The target is a flavin reductase family protein from Limnohabitans sp. Rim8, and the sequence shown may be one domain of it.

Target: MTIKSAMSRFTTGVTVVTTHFEGQDWGMTCNSFNTVSLEPAMVLWSIRKEANSYQAFTQSCTYLVNVLQADQKDTAMRFASGPQPERFANQLTERTAQKNLRLKYTVAWFECRLAQVVTAGDHDILIGEVTGYGTQEGQGLAYANRQFGVLSAFES

Starting binder, a minibinder of 87 residues: MKRRLEFSFSDDGEDYRIDAEYDEDALSDYARDALDQAIDILQRAADDGDIDPSLVRRAYELAQAILSKGGAISDEELFDLLLDFQQ

The two are predicted to dock like this:
């Protein structure tokens, strides 16, 4: 048994975090998103310090968390690898006033101002203050035990 | 279409060697993109790049995992590797 296998037992949603930095759009799939605070509204996610997008996310002023829906597995795969322009190809998007790209058909989104960066081992935690958000009907895409899935409510 | 991939180099006291033939058409687009990204990192490390040794090791492990399974790698297996690798 490994620490990674133990961590994978924790069911998460799946997100794509996007930003616009120095004239380029950046996006990456992550499953470390979580809520932090309601007042002010704050959320977090973490990024490996050696990630190609690290500078873009830690030095941009704003970013956007796109909470994927159950039928967006291909989007989750697309933003997990490959050159940045190709990640956005064939994705329906909308550009925000802060210049970030919002992916369409997600179940939720949070646009954030980067408020704090906290080093934790080989990752940094990015804490963002939510400046805009929205929801849409649908089931969130879930990930656990190395499998994609959806939440099914218990019958009772 | 078969592709040939052969190179070796040393980084941070570790020796890295890839000597593989793989069927590019058997890989999904996702697997090809991931392999290309990993190989790009390894090539830059070999060519005198100043790349963090932990990233080099993770790129090597990602490349080897994809090459060893070829077209048999599932999307779920690949996604798990990519989350570990993280961009």
């Amino acid at each position: 048994m490994t620490i990674k296998s133990a961590m994978s037992r924790f069911t998460t949603g799946v997100t794509v975090v996007t930003t616009h930095f120095e004239g380029q759009d950046w996006g990456m799939t992550c499953n470390s998103f979580n809520t932090v605070s309601l007042e002010p509204a704050m959320v977090l996610w973490s990024i490996r310090k050696e990630a190609n997008s690290y500078q873009a996310f830690t030095q941009s002023c704003t970013y956007l968390v796109n909470v994927l829906q159950a039928d967006q597995k291909d989007t989750a795969m697309r933003f997990a690898s490959g050159p940045q322009p190709e990640r956005f190809a064939n994705q329906l998007t909308e550009r925000t006033a802060q210049k970030n790209l919002r992916l369409k058909y997600t179940v939720a989104w949070f646009e954030c101002r980067l408020a704090q960066v906290v080093t934790a081992g080989d990752h940094d935690i990015l804490i963002g203050e939510v400046t805009g958000y929205g929801t849409q009907e649908g089931q969130g895409l879930a990930y656990a035990n190395r499998q994609f899935g959806v939440l099914s409510a218990f019958e009772s | 279409m078969k592709r040939r991939l052969e190179f070796s180099f040393s980084d941070d006291g570790e020796d890295y060697r890839i000597d593989a033939e793989y069927d590019e058409d058997a890989l999904s687009d996702y697997a090809r993109d991931a392999l290309d990204q990993a190989i790009d990192i390894l090539q830059r490390a070999a060519d005198d790049g100043d790349i963090d040794p932990s990233l080099v090791r993770r790129a090597y492990e990602l490349a080897q995992a994809i090459l060893s399974k070829g077209g048999a790698i599932s999307d779920e297996e690949l996604f798990d590797l990519l989350l570990d690798f993280q961009q």

Every structure and every effect on binding described here is the output of a structure prediction model, and none has been measured in a laboratory.

## Trial 1: Leu82→Ile

The first mutation, made on the starting design, is Leu82→Ile in the binder's helix 3. Its predicted effect is negative, so the starting design remains the reference. Leu82 lies against Ala80 and Ser81 of the target, and Ile82 touches the same two residues. The listed contacts therefore do not explain the loss. The two side chains are equally greasy and equal in size but branch differently, so a poorer fit of shape is a possible reason, though only an inference.

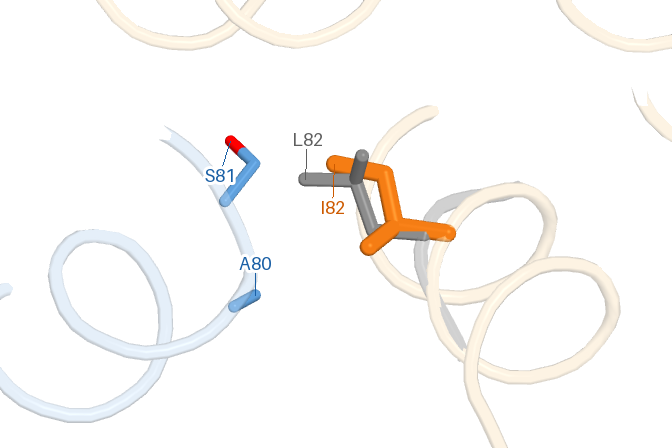
Leu82→Ile beside target residues Ala80 and Ser81, with the old side chain in gray, the new one in orange and the target in blue. In every panel, a dashed line is a polar contact in that particular model; the text counts only contacts that most of the models share.

## Trial 2: Glu76→Asp + Leu83→Val

Two mutations in helix 3 are made together, Glu76→Asp and Leu83→Val. The modelled interaction gets weaker, and the reference stands. Glu76 forms a salt bridge with the target's Lys73 and rests against Phe148. Asp76 keeps the salt bridge but touches Gln147 instead of Phe148. Leu83 sits against the target's Tyr143, whereas Val83 has only a slight contact with Asn31. The neighboring binder residue Asp75 also loses its salt bridge with Lys73. Both new side chains are shorter, which probably reduces their reach, but the pair does not show which mutation matters more.

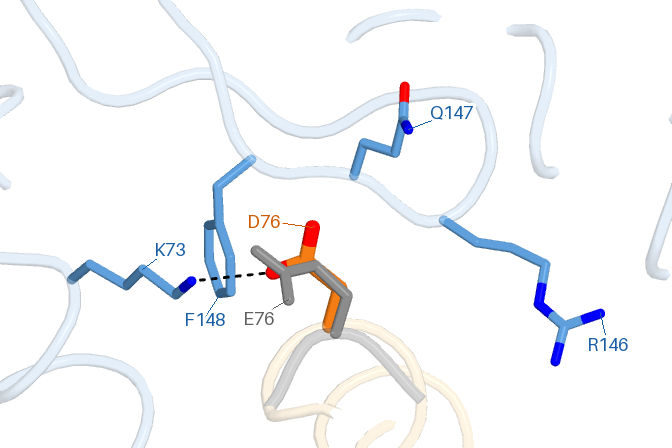
Glu76→Asp with target residues Lys73, Arg146, Gln147 and Phe148.

## Trial 3: Asp75→Leu

Asp75, also in helix 3, is replaced by leucine. This mutation too has a negative predicted effect and is not kept. In the reference, Asp75 touches Lys73 and Met77 of the target and forms a salt bridge with Lys73. Leu75 keeps the contact with Met77 and adds one with Phe148, but it has no charge to offer the lysine. Glu76 loses its own salt bridge with Lys73 as well, while gaining contacts with Arg146 and Gln147. The likely reason is that added greasy contact does not repay the lost charge pairing.

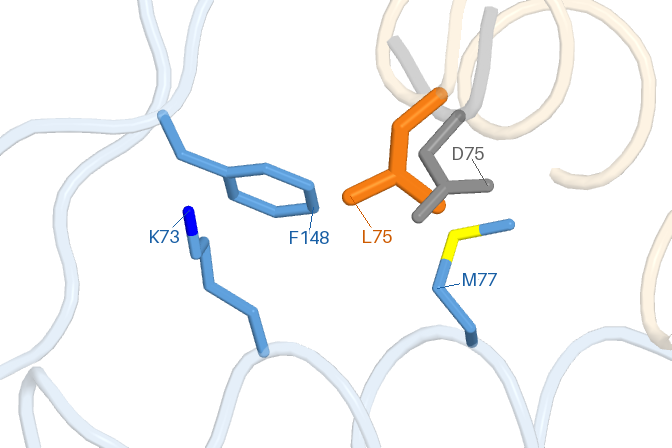
Asp75→Leu with target residues Lys73, Met77 and Phe148.

## Trial 4: Ala34→Asp + Gln87→Arg

This trial combines Ala34→Asp in helix 1 with Gln87→Arg in the loop at the binder's C-terminal end. The pair is predicted to bind less well than the reference, which is unchanged. On paper both positions gain something. Ala34 only grazes the target's Ser81, while Asp34 hydrogen-bonds to it. Gln87 lies lightly against Met28 and Ile47, while Arg87 makes a hydrogen bond to His123 through its backbone. Elsewhere, the binder's Asp52 moves out of contact with the target's Glu50, a neighbor of like charge. These changes do not account for the result, and neither mutation can be singled out.

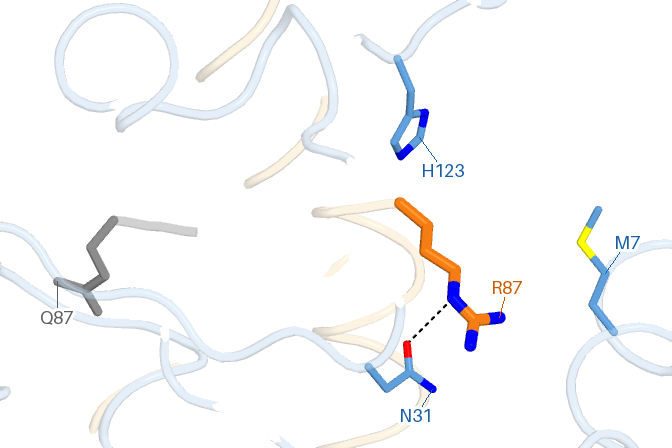
Gln87→Arg with target residues Met7, Asn31 and His123, the old binder being laid onto the new pose.

## Trial 5: Asp48→Thr

Asp48, in a loop of the binder, becomes threonine. The modelled interaction is essentially unchanged, and the mutation is not carried forward. Neither side chain has a lasting contact with the target. That fits the flat outcome: exchanging an acid for a small polar residue has little direct influence where nothing on the target is near enough to respond.

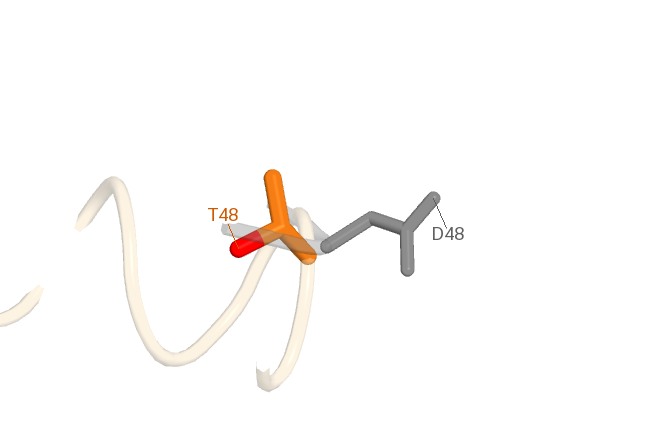
Asp48→Thr, with no target residue close enough to be drawn.

## Trial 6: Arg58→Asn + Phe85→Asp

Arg58→Asn in helix 2 and Phe85→Asp in helix 3 are tested together. The result is a weaker modelled interaction, and the reference is retained. Arg58 lies against the target's Arg48, so two positive charges sit close together. Asn58 removes one of them but leaves only a slight contact. Phe85 grazes the same Arg48, and Asp85 does no more, forming no salt bridge in spite of its opposite charge. Leu83 gains a contact with the target's Thr29. Relief of the repulsion might have been expected to help, but any such benefit is hidden by the second mutation or outweighed by lost contact.

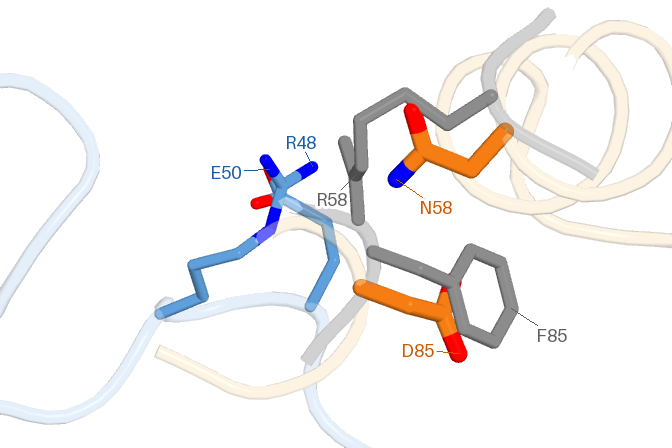
Arg58→Asn and Phe85→Asp with target residues Arg48 and Glu50.

## Trial 7: Glu76→Arg + Asp84→Gly

Two acids of helix 3 are replaced at once, Glu76 by arginine and Asp84 by glycine. The predicted effect is strongly negative, and the reference does not change. Before the mutations, Glu76 pairs with the target's Lys73 and touches Phe148, while Asp84 forms a salt bridge with Lys4 and a backbone hydrogen bond to Arg48. Afterward the model no longer places the binder reliably, so new contacts cannot be read. A plausible reason is charge: both acids facing lysines are gone, and one has become a positive residue. The share of each mutation remains unknown.

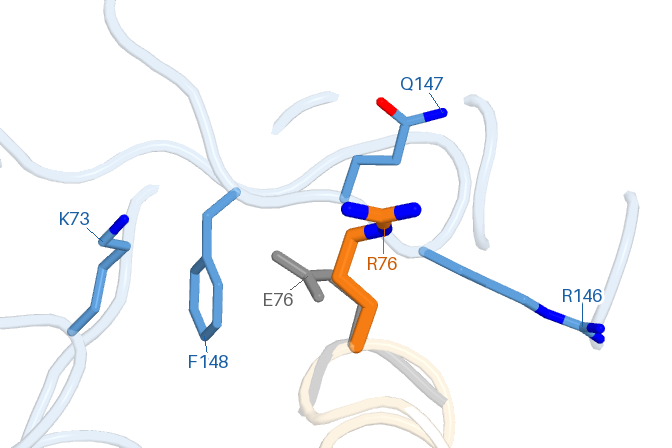
Glu76→Arg with target residues Lys73, Arg146, Gln147 and Phe148.

## Trial 8: Glu76→Gln

Here Glu76 is changed alone, to glutamine, a side chain of nearly the same size without the charge. The modelled interaction again gets weaker, and the reference is kept. Gln76 loses the salt bridge with the target's Lys73 and the contact with Phe148. In return it touches Arg146 and Gln147, and its backbone hydrogen-bonds to Tyr143, as does that of the binder's Asp80. Because size is almost constant, the missing negative charge is the probable cause.

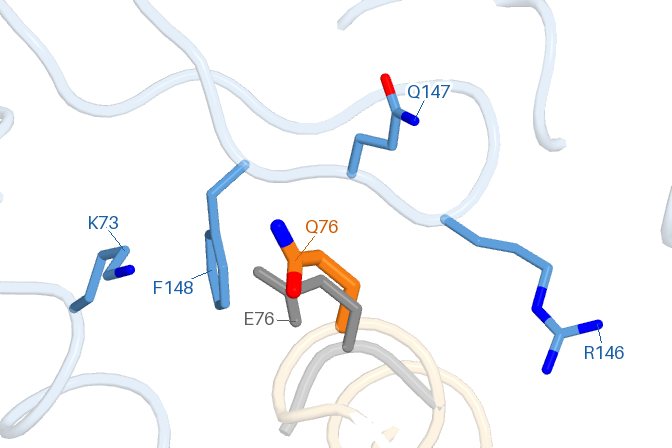
Glu76→Gln with target residues Lys73, Arg146, Gln147 and Phe148.

## Trial 9: Arg58→Asp

Position 58 in helix 2 is revisited, with Arg58→Asp as the only mutation. The predicted effect is strongly positive, and this design becomes the new reference. Arg58 sits against the target's Arg48, like charge beside like charge. Asp58 keeps the contact and turns the clash into a salt bridge. Nearby, the binder's Ser54 gains hydrogen bonds to Arg48, and Leu55 comes to rest on it. Attraction in place of repulsion is the natural explanation, and it agrees with Trial 6, where uncharged Asn58 gains no such bond.

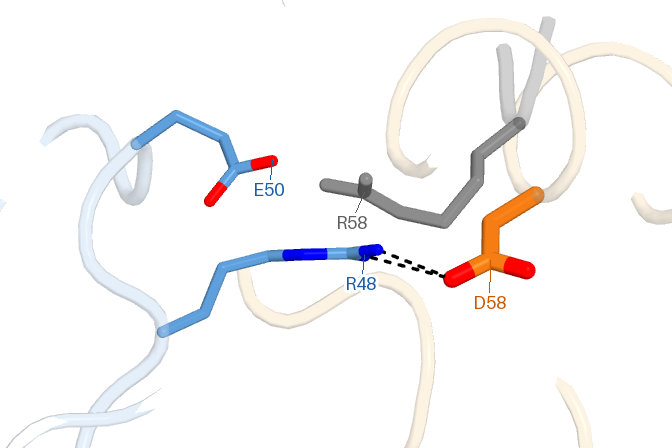
Arg58→Asp with target residues Arg48 and Glu50.

## Trial 10: Leu81→Ser + Leu83→Thr

With Asp58 in place, two leucines of helix 3 are made small and polar: Leu81→Ser and Leu83→Thr. The modelled interaction becomes much weaker, so the reference stays. Residue 81 has only a slight contact with the target's Lys4 in either form. Leu83, by contrast, lies against Cys30, Asn31 and Tyr143, and Thr83 merely grazes Arg48. The binder also loses the contact of Leu55 with Arg48 and the side-chain hydrogen bonds from Gln86 and Gln87 to the backbones of Arg48 and Glu50. Loss of greasy surface at position 83 probably contributes, though Leu81→Ser is not tested apart.

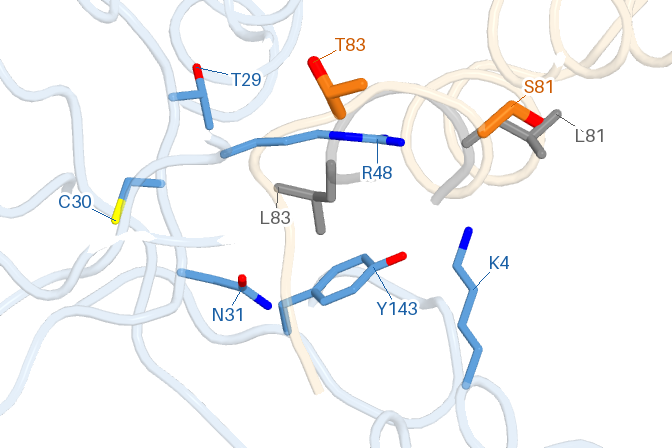
Leu81→Ser and Leu83→Thr with target residues Lys4, Thr29, Cys30, Asn31, Arg48 and Tyr143.

## Trial 11: Ile51→Phe + Asp52→Ser

Two neighboring loop residues change together, Ile51→Phe and Asp52→Ser. The predicted effect is positive, and both mutations are carried into the new reference. Ile51 has no lasting contact with the target, and Phe51 touches Glu50 only lightly. Asp52 lies against that same Glu50, acid beside acid, whereas Ser52 hydrogen-bonds to it through both side chain and backbone. The binder's Tyr30 also gains a hydrogen bond to Asp74, while Gln86 loses a contact with Met28. Removing the like charge beside Glu50 is a likely reason, but the gain belongs to the pair.

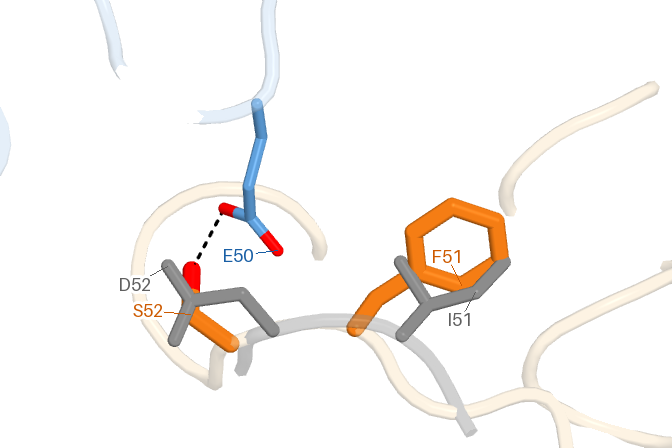
Ile51→Phe and Asp52→Ser with target residue Glu50.

## Trial 12: Leu82→Phe

Leu82 in helix 3 is changed again, this time to phenylalanine. The modelled interaction is much weaker, and the reference is unchanged. Phe82 still lies against the target's Ala80 and Ser81, just as Leu82 does. The differences are elsewhere: Gln37 loses its contacts with Ser81 and Gly82, and Glu76 loses its contact with Arg146. The larger aromatic ring may crowd this site and disturb its surroundings, although the contacts alone do not prove it.

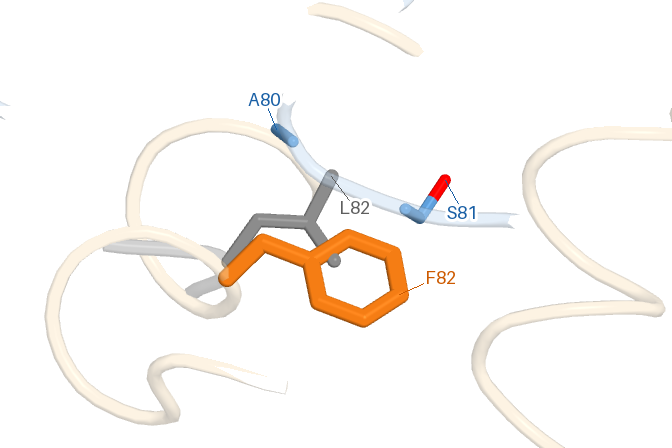
Leu82→Phe with target residues Ala80 and Ser81.

## Trial 13: Asp75→Gly + Phe85→Leu

Asp75→Gly and Phe85→Leu, both in helix 3, form this trial. The pair is predicted to weaken binding and is set aside. Asp75 pairs with the target's Lys73 and touches Met77, though it also lies near the like-charged Asp74. Gly75, with no side chain, only grazes Met77. Phe85 makes a backbone hydrogen bond to Arg48, which Leu85 lacks. Tyr30 and Gln37 lose hydrogen bonds to the target, while Gln86 and Gln87 gain contacts. The missing salt bridge is a reasonable suspect, as in Trial 3, but the part played by Leu85 is unresolved.

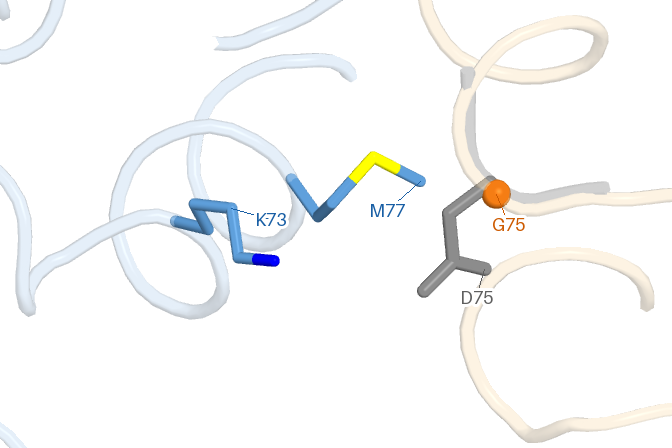
Asp75→Gly with target residues Lys73 and Met77.

## Trial 14: Ser52→Asp + Arg57→Glu

Ser52 in the loop returns to aspartate, together with Arg57→Glu in helix 2. The predicted effect is negative, and Ser52 and Arg57 stay in the reference. Asp52 keeps the backbone hydrogen bond to the target's Glu50 but loses the one from its side chain. Residue 57 has no lasting contact in either form. Glu61 of the binder gains a salt bridge with Lys4, yet Tyr30 loses its hydrogen bond to Asp74. An acid beside Glu50 again seems unfavorable, with the caution that two mutations are mixed.

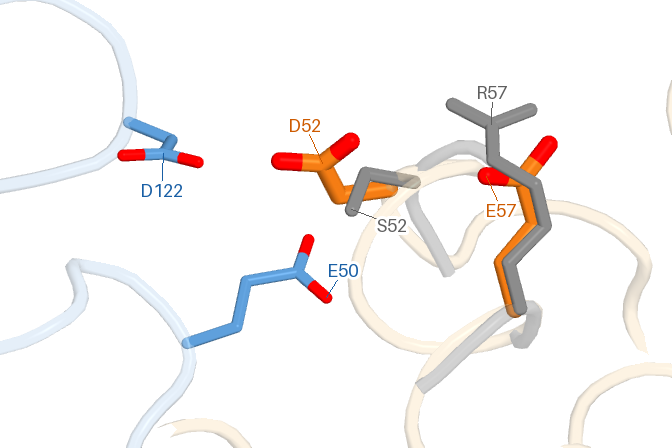
Ser52→Asp and Arg57→Glu with target residues Glu50 and Asp122.

## Trial 15: Asp80→Phe + Gln86→Glu

Asp80→Phe in helix 3 is joined to Gln86→Glu in the C-terminal loop. The modelled interaction gets much weaker, leaving the reference as it was. Asp80 forms a salt bridge with the target's Arg146 and a backbone hydrogen bond to Tyr143. Phe80 touches Tyr143, Arg146, Gln147 and Phe148 but has neither bond. Gln86 hydrogen-bonds to the backbone of Arg48 and to His123, and Glu86 keeps only slight contacts. Tyr30 also exchanges its hydrogen bonds to Asp74 for one to the backbone of Met77. Lost polar bonds probably outweigh the new aromatic contact, but the damage cannot be divided between the mutations.

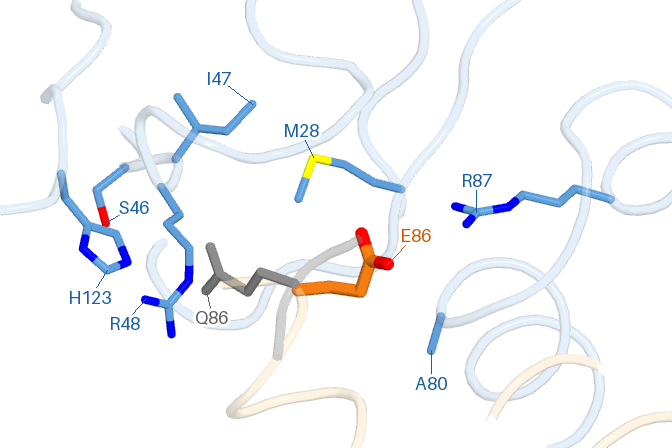
Gln86→Glu with target residues Met28, Ser46, Ile47, Arg48, Ala80, Arg87 and His123.

## Trial 16: Asp80→Glu

Asp80 is now replaced by glutamate on its own. The predicted effect is close to neutral, and the mutation is not adopted. Glu80 preserves the salt bridge and contact with the target's Arg146 and the backbone hydrogen bond to Tyr143. Around it, Glu61 gains a salt bridge with Lys4, while Gln37 loses its contacts with Ser81 and Gly82 and moves its hydrogen bond from the backbone of Gly82 to that of Ser81. The retained negative charge plausibly explains why so little changes.

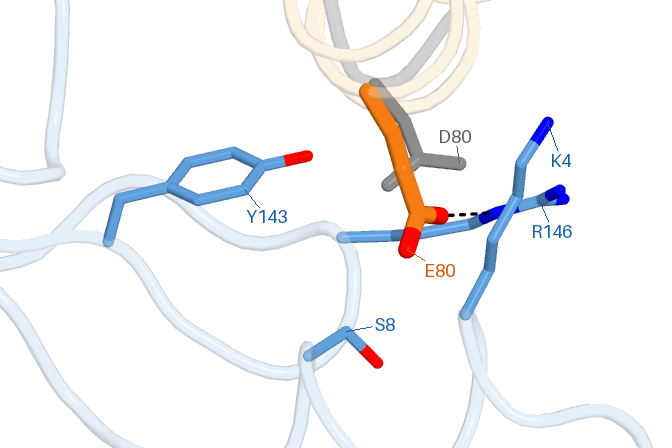
Asp80→Glu with target residues Lys4, Ser8, Tyr143 and Arg146.

## The final design

The best design overall is the one from Trial 11, which carries Ile51→Phe, Asp52→Ser and Arg58→Asp. Its predicted binding is much stronger than that of the starting design.

Final binder: MKRRLEFSFSDDGEDYRIDAEYDEDALSDYARDALDQAIDILQRAADDGDFSPSLVRDAYELAQAILSKGGAISDEELFDLLLDFQQ

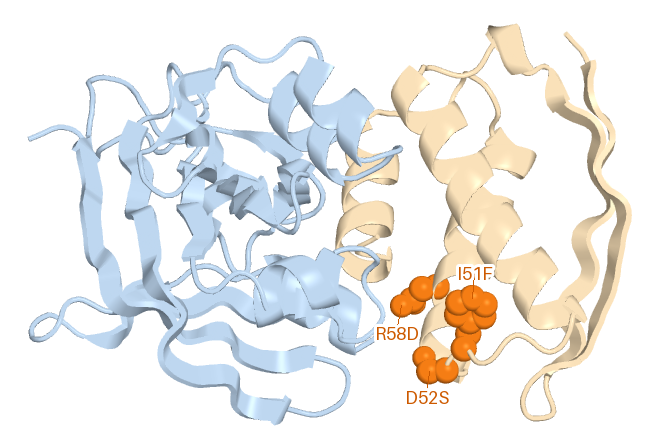
The whole final complex, with the target in pale blue, the binder in pale orange and the side chains that differ from the start as orange spheres.

## What this target favors in a binder

The predictions favor a binder that answers the target's positive patches with acids. Position 58 wants aspartate facing Arg48; arginine there is much worse. Position 76 wants glutamate facing Lys73, since glutamine is worse alone, and aspartate and arginine fail in combinations. Position 75 favors aspartate over leucine, and glycine also does poorly in a pair. Position 80 accepts aspartate or glutamate opposite Arg146. Asp84 pairs with Lys4 and is best kept, though its loss is tested only alongside another mutation.

Beside the target's acidic Glu50 the preference reverses: serine at position 52 looks better than aspartate, with the doubt that paired mutations bring.

Between the charges, helix 3 needs greasy side chains of the right shape. Leucine is the best residue tried at position 82, ahead of isoleucine and well ahead of phenylalanine. Leucine also appears preferable at position 83, where valine and threonine were tried only in pairs. Phe79, never varied, lies against a broad greasy area that includes Met77, Tyr143 and Phe148.

What to avoid is like charge against like charge, polar replacements for buried leucines, and greasy replacements for paired acids. Mutations far from the target, such as the one at position 48, offer little. New contacts alone are no guarantee of stronger predicted binding.